Engineer: An arginine on a loop of the target, an ASCH domain-containing protein from Pseudogulbenkiania sp., meets several side chains of our 77-residue minibinder.

The target is: MKELPISFNAPMVRAILAGAKTQTRRIIKPQPDHRTTRVSICRDQWMGNGPSGNGAGTAQWDPRRKSPFAVGDRLWVRQTWRLPGIFNAPTVCTFARSLVRHALDNGNKGASQYHRAMLMPRWASRILLEVVSVRAERLQDISDADAIAEGIGLNESAAGVPSTNPSGETLPVATFRRGVWEPIYGAEGWEANPWVWVVEFRRIDA

The starting binder is: SDDSRDIGFYDDDFEEYMNKQMKKFDRMFDKAVKDYKKAKKSGSKADYEKFEKDLKKAKKFFEKLVKIDNKYLEKKR

Predicted structure:
């Protein structure tokens, strides 16, 4: 079992806290070979497979590689943070409060400085997740149920509802595309239709 | 705030490097915390001086990481 940092933006953190977000998608790096139609995961390794070019069944197009996620792993959430917020975090003891203020004080200005999620120390994280499943999918194969589980602010009644978007997408998928994916990766990041890790999780922090 | 840039912005090599550096900072911070606990229990001036020294090291290291992260961000715009 590993404990890994994972960054989320503010809307996604709110969705996690509300119980609406139970999945996240992260691009597989390196991407599987272009001929790959299936990514297999066994314990802590993955490989890409697909039809052979000569019709002789299935070929392995990618070597066995280490998977970054495994069931039972813990993910500690990183987010934009500042000193007043972290002094009240359950993982920061009272005597360490003055240490954090002293160490991170940006002079004697009185207002705390916001820091990017990358710079959040482990002891400042307030949200802990347990990985309950890991799979690999092409990004655009996301279902309505999965899009809702990404915490897009819709419930199951939105499943199958057409989007007003001319792309022919359902409302949940269009909301995920425009509200979650494209703000991070751009339209080109969606159009690439990459293989992604689909990580399902549950909160386990107090 | 541009929180979205925290998730998919970093390439894997830089993220791995920064994760490793943040673990080092966490260890330096924990050392300073241990120093403080010892100094408070002992009341020793020498123990408080060790705490201040180790805290200063941890702070300086964190400020270095802030600069590295800012430089990476400016380069990637």
């Amino acid at each position: 079992m590993k404990e890994l940092p994972i960054s989320f933006n503010a809307p996604m953190v709110r969705a996690i806290l509300a119980g609406a977000k139970t999945q996240t998608r992260r691009i597989i790096k390196p991407q599987p070979d272009h001929r790959t139609t299936r990514v297999s995961i066994c314990r802590d390794q993955w490989m890409g497979n697909g039809p052979s070019g000569n019709g002789a069944g299935t070929a392995q197009w990618d070597p066995r590689r280490k998977s970054p996620f495994a069931v039972g792993d813990r993910l500690w959430v990183r987010q934009t943070w500042r000193l007043p917020g972290i002094f009240n975090a359950p993982t920061v003891c009272t005597f360490a409060r003055s240490l954090v203020r002293h160490a991170l004080d940006n002079g004697n200005k009185g207002a705390s400085q916001y820091h990017r999620a990358m710079l959040m120390p482990r002891w400042a994280s307030r949200i802990l997740l347990e990985v309950v499943s890991v799979r690999a999918e092409r990004l655009q194969d996301i279902s309505d149920a999965d899009a809702i589980a990404e915490g897009i602010g819709l419930n199951e009644s939105a499943a199958g509802v057409p989007s007003t978007n001319p792309s022919g997408e359902t409302l949940p998928v269009a909301t995920f595309r425009r509200g979650v994916w494209e703000p991070i990766y751009g339209a080109e990041g969606w159009e690439a239709n990459p293989w992604v890790w689909v990580v399902e999780f549950r909160r386990i922090d107090a | 705030s541009d929180d979205s840039r925290d998730i998919g912005f970093y390439d894997d090599d830089f993220e791995e490097y920064m994760n490793k550096q943040m673990k080092k900072f966490d260890r330096m911070f924990d050392k300073a915390v241990k120093d403080y606990k010892k100094a408070k229990k002992s009341g020793s001036k020498a123990d408080y001086e060790k705490f201040e020294k180790d805290l200063k090291k941890a702070k300086k290291f964190f400020e270095k990481l802030v600069k590295i992260d800012n430089k990476y961000l400016e380069k990637k715009r």

Analyst: That is the target's Arg116, met by the binder's opening loop and the second of its two helices. All structures and binding outcomes here are computed, not measured.

Engineer: How does glutamate in place of the binder's Leu73 fare?

Analyst: Far worse, by prediction. Leucine rests against target Arg116, and glutamate adds a salt bridge. But the binder's opening loop loses contacts and its Arg5 ends up near Arg116, like charge against like, which may outweigh the gain.

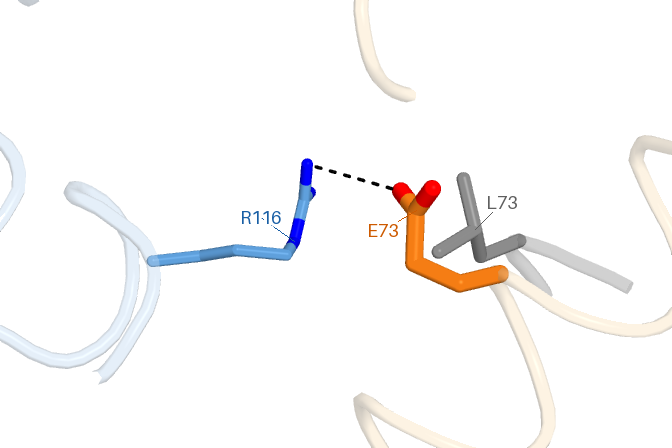
Glutamate in place of Leu73 beside target Arg116, with the old side chain gray, the new orange and target residues blue. In every panel, a dashed line is a polar contact in that particular model; only those that persist from model to model count as bonds in the text.

Engineer: Does methionine in place of Phe51 enhance affinity?

Analyst: No, predicted affinity is comparable. The second-helix ring touches target Leu99, while methionine finds no steady partner, so that contact seems dispensable. We keep phenylalanine.

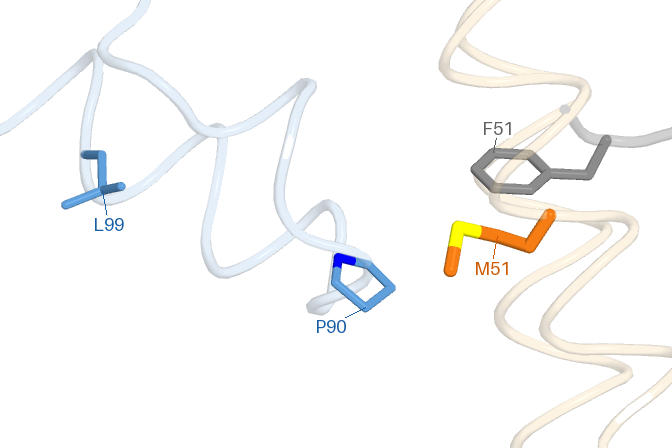
Methionine in place of Phe51, with target Pro90 and Leu99.

Engineer: Does glutamate in place of Lys37 damage binding?

Analyst: No, modelled binding is stable. This first-helix lysine only grazes target Phe95, and glutamate makes no lasting contact, so charge seems unimportant here. Lysine stays.

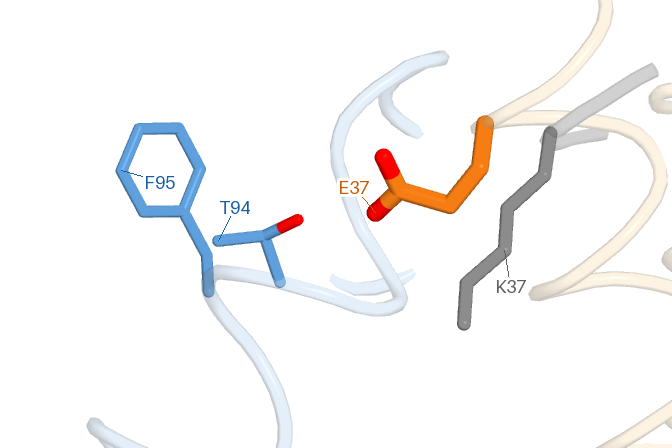
Glutamate in place of Lys37, with target Thr94 and Phe95.

Engineer: How does phenylalanine in place of Lys59 compare?

Analyst: It is predicted to fare better, becoming the best design so far. On the second helix, lysine touches target Ala103, whereas the ring reaches target Leu83 and Leu99. That greasy patch probably suits an aromatic group better than a charged one.

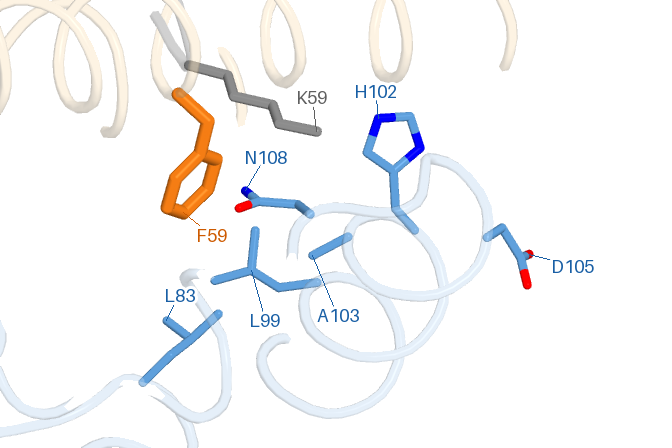
Phenylalanine in place of Lys59, with target Leu83, Leu99 and Ala103.

Engineer: Is affinity enhanced by tyrosine in place of Phe25?

Analyst: No, computed affinity is diminished. From the first helix, phenylalanine lies against target Pro121 and Trp123; tyrosine keeps only the proline. Its hydroxyl may fit poorly on this nonpolar surface.

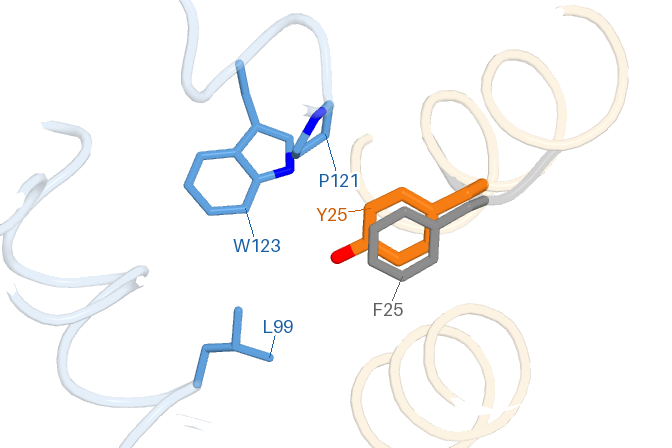
Tyrosine in place of Phe25, with target Pro121 and Trp123.

Engineer: Does serine in place of Asn70 hurt binding?

Analyst: No, predicted binding holds steady. The shorter serine loses the second-helix asparagine's hydrogen bond to target Arg116, but binder Tyr10 gains one, perhaps compensating. Asparagine stays.

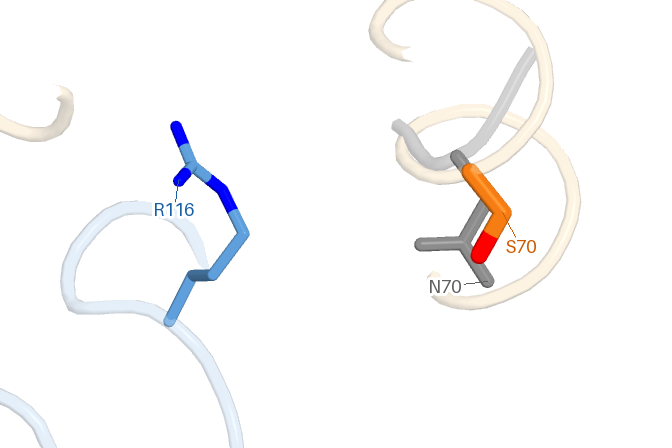
Serine in place of Asn70, with target Arg116.

Engineer: How do glutamate in place of Asp3 and histidine in place of Asp26 fare together?

Analyst: Far worse than the best design so far, in the prediction. In the opening loop, glutamate reaches target Asn9, Ala10 and Thr80, where aspartate has no steady contact. On the first helix, histidine keeps the hydrogen bond to target Arg122's backbone and adds target Trp76. These gains don't explain the drop, and neither swap can be blamed alone.

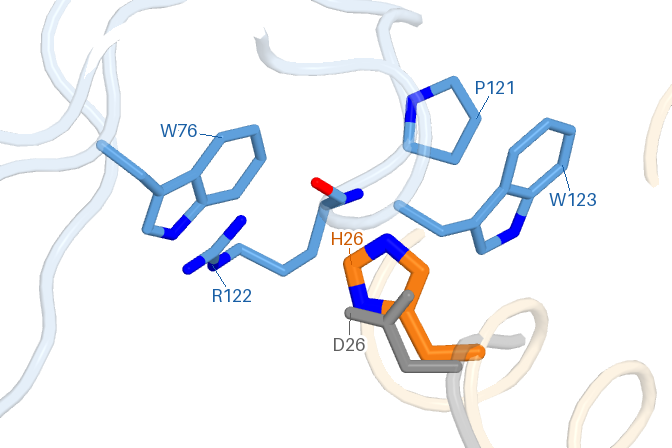
Histidine in place of Asp26, with target Trp76, Pro121 and Arg122.

Engineer: Do leucine in place of Asn19 and tyrosine in place of Phe62 enhance affinity?

Analyst: No, expected affinity is comparable, and neither is kept. Leucine trades a hydrogen bond with target Arg78 for contact with target Pro5. Tyrosine retains the ring's packing against target Trp81, His115 and Leu119, adding hydrogen bonds to Trp81 and the Leu119 backbone. Gains and losses may cancel.

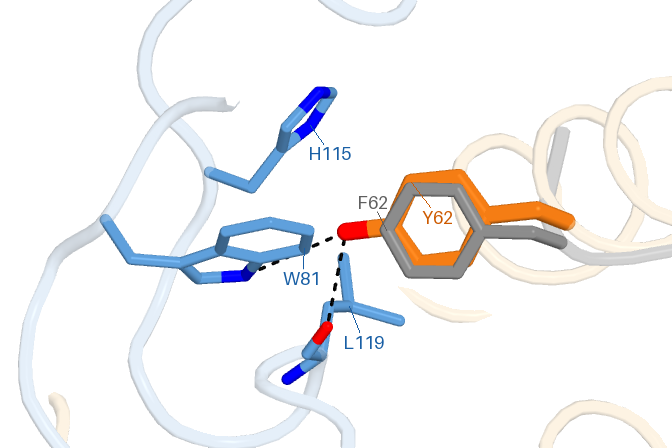
Tyrosine in place of Phe62, with target Trp81, His115 and Leu119.

Engineer: Is binding damaged by glutamate in place of Asp26?

Analyst: No, predicted binding improves, and we carry it forward. Both acids touch target Pro121 and hydrogen-bond to target Arg122's backbone. The longer chain may let the binder settle differently, as its Phe51 shifts from target Phe95 to Leu99 and His102, but the contacts give no clear reason.

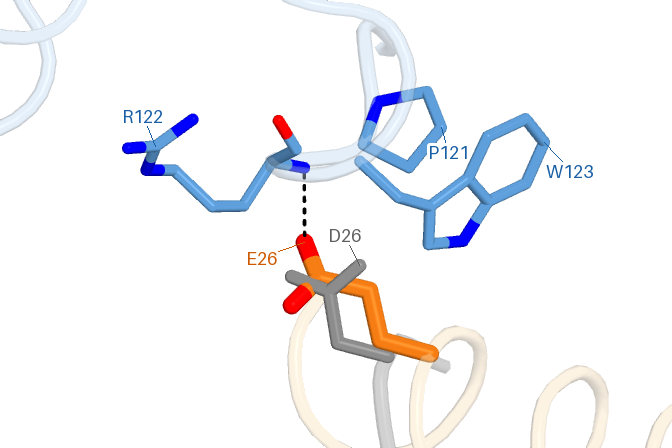
Glutamate in place of Asp26, with target Pro121, Arg122 and Trp123.

Engineer: How does a variant with alanine in place of Asp3 and leucine in place of Phe59 fare?

Analyst: Far worse, as modelled. Alanine loses aspartate's contact with target Asn9 and its hydrogen bond to target Ala10's backbone. Leucine only brushes target Ala103, whereas the ring also reaches target Leu83 and Asn108. Either loss could be responsible.

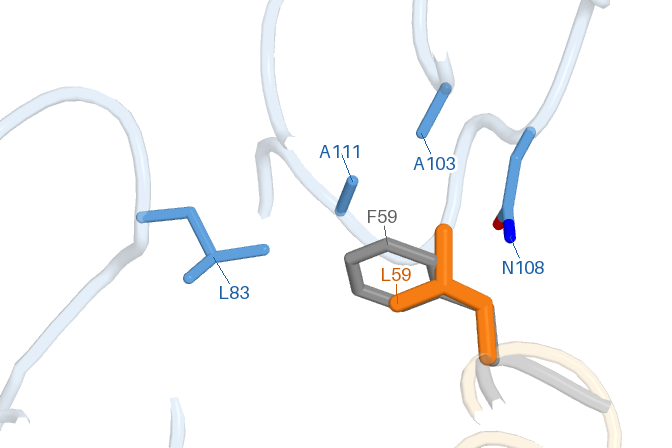
Leucine in place of Phe59, with target Leu83, Ala103 and Asn108.

Engineer: Do tyrosine in place of Asp6 and alanine in place of Gly8 raise affinity?

Analyst: Yes, predicted affinity is enhanced, and both loop swaps are kept. Tyrosine stays against target Arg116 but gives up aspartate's hydrogen bond to target Ala117's backbone. Alanine nestles against target Ile184 and Tyr185, which glycine hardly reaches. Added nonpolar contact or a stiffer loop may help, though neither swap is tested alone.

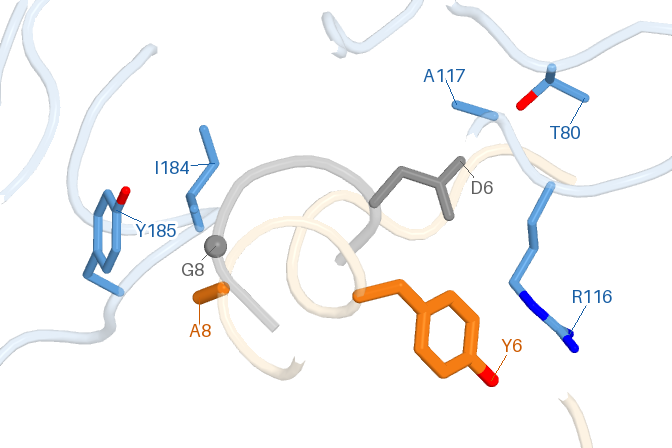
Tyrosine in place of Asp6 and alanine in place of Gly8, with target Arg116, Ile184 and Tyr185.

Engineer: Does glutamate in place of Asp12 harm binding?

Analyst: Yes, modelled binding suffers. Both acids, at the start of the first helix, only skim target Lys29, so the contacts don't explain it.

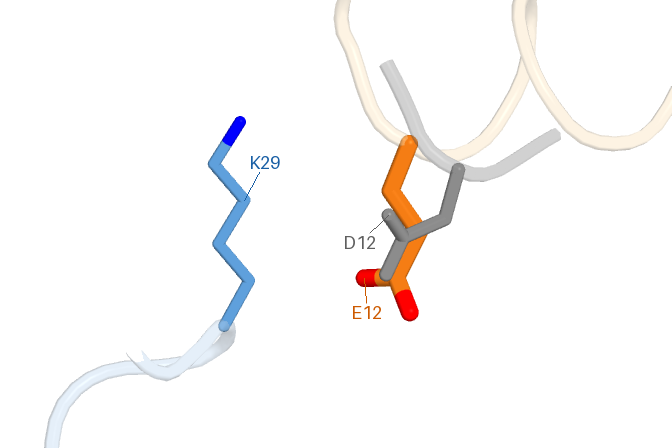
Glutamate in place of Asp12, with target Lys29.

Engineer: How does methionine in place of Lys37 compare with the best design so far?

Analyst: About equally, by prediction, so lysine stays. It now leans on target Phe95, and methionine loses that contact at no apparent cost.

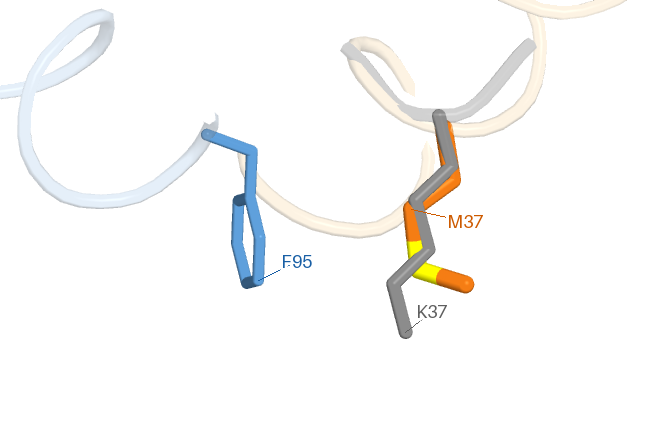
Methionine in place of Lys37, with target Phe95.

Engineer: Does valine in place of Phe9 enhance affinity?

Analyst: Yes, computed affinity is enhanced, and valine is kept. Neither loop residue holds a steady target contact, so the effect is probably indirect. Binder Asp3 regains target Asn9 and Ala10, and binder Ile7 regains target Ser7, suggesting a better-seated loop.

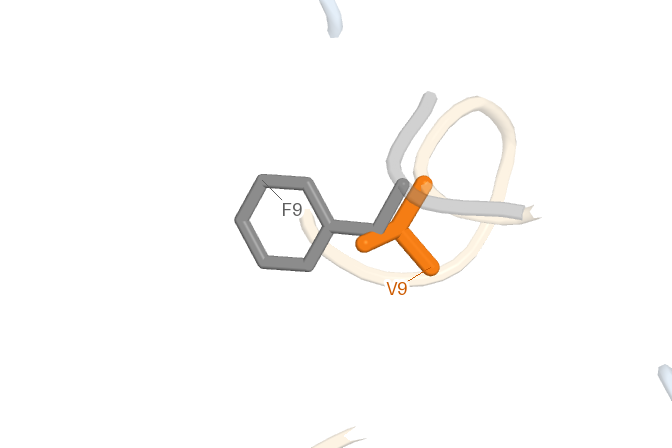
Valine in place of Phe9, with no target residue close enough to be drawn.

Engineer: Do leucine in place of Ile7 and glutamate in place of Asp69 damage binding?

Analyst: They do; predicted binding suffers. Leucine keeps target Asn9 and Ile184 but loses target Ser7 and Phe8, and binder Asp3 lets go too. Glutamate preserves the salt bridge to target Arg116. The loosened loop is a plausible cause, but the swaps aren't separated.

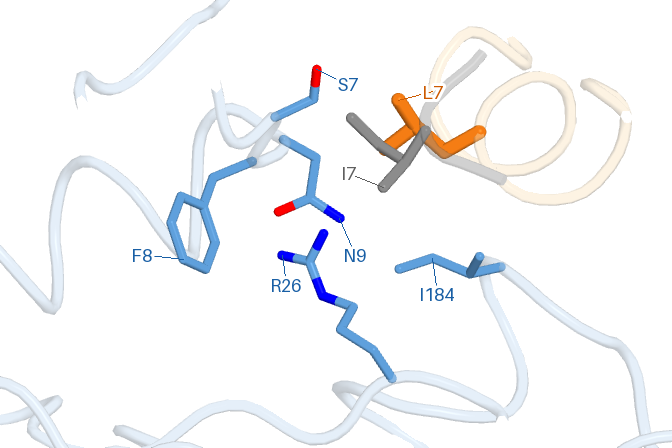
Leucine in place of Ile7, with target Ser7, Phe8, Asn9 and Ile184.

Engineer: Which design is best overall?

Analyst: The one carrying Tyr6, Ala8, Val9, Glu26 and Phe59. It is predicted to bind far better than the start, with a confidently modelled interface.

Its sequence is: SDDSRYIAVYDDDFEEYMNKQMKKFERMFDKAVKDYKKAKKSGSKADYEKFEKDLKKAFKFFEKLVKIDNKYLEKKR

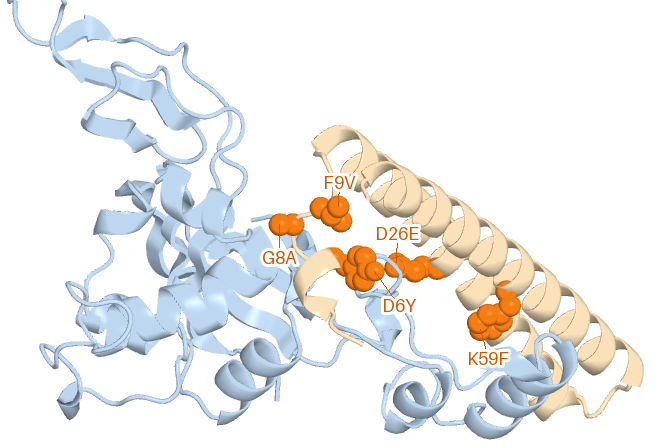
The whole final complex, with the target pale blue, the binder pale orange and side chains that differ from the start as orange spheres.

Engineer: What does this target want from a binder?

Analyst: The predictions favor aromatic rings on its nonpolar surface: binder Phe25 against target Pro121 and Trp123, Phe59 against target Leu83, and a ring at 62 against target Trp81, His115 and Leu119. They favor glutamate at binder position 26, bonded to target Arg122's backbone. The best design also pairs binder Glu15 with target Arg78, and surrounds target Arg116 with binder Tyr6, Asp69, Asn70 and Leu73.

In the binder's loop, they favor valine at 9 and, less certainly because these were changed in pairs, Asp3, Ile7 and Ala8 against the target's Ser7 to Ala10, Ile184 and Tyr185. Binder positions 37, 51 and 70 tolerate the swaps tried. The predictions argue against tyrosine at 25, glutamate at 12, and glutamate at 73, even though it offers a salt bridge.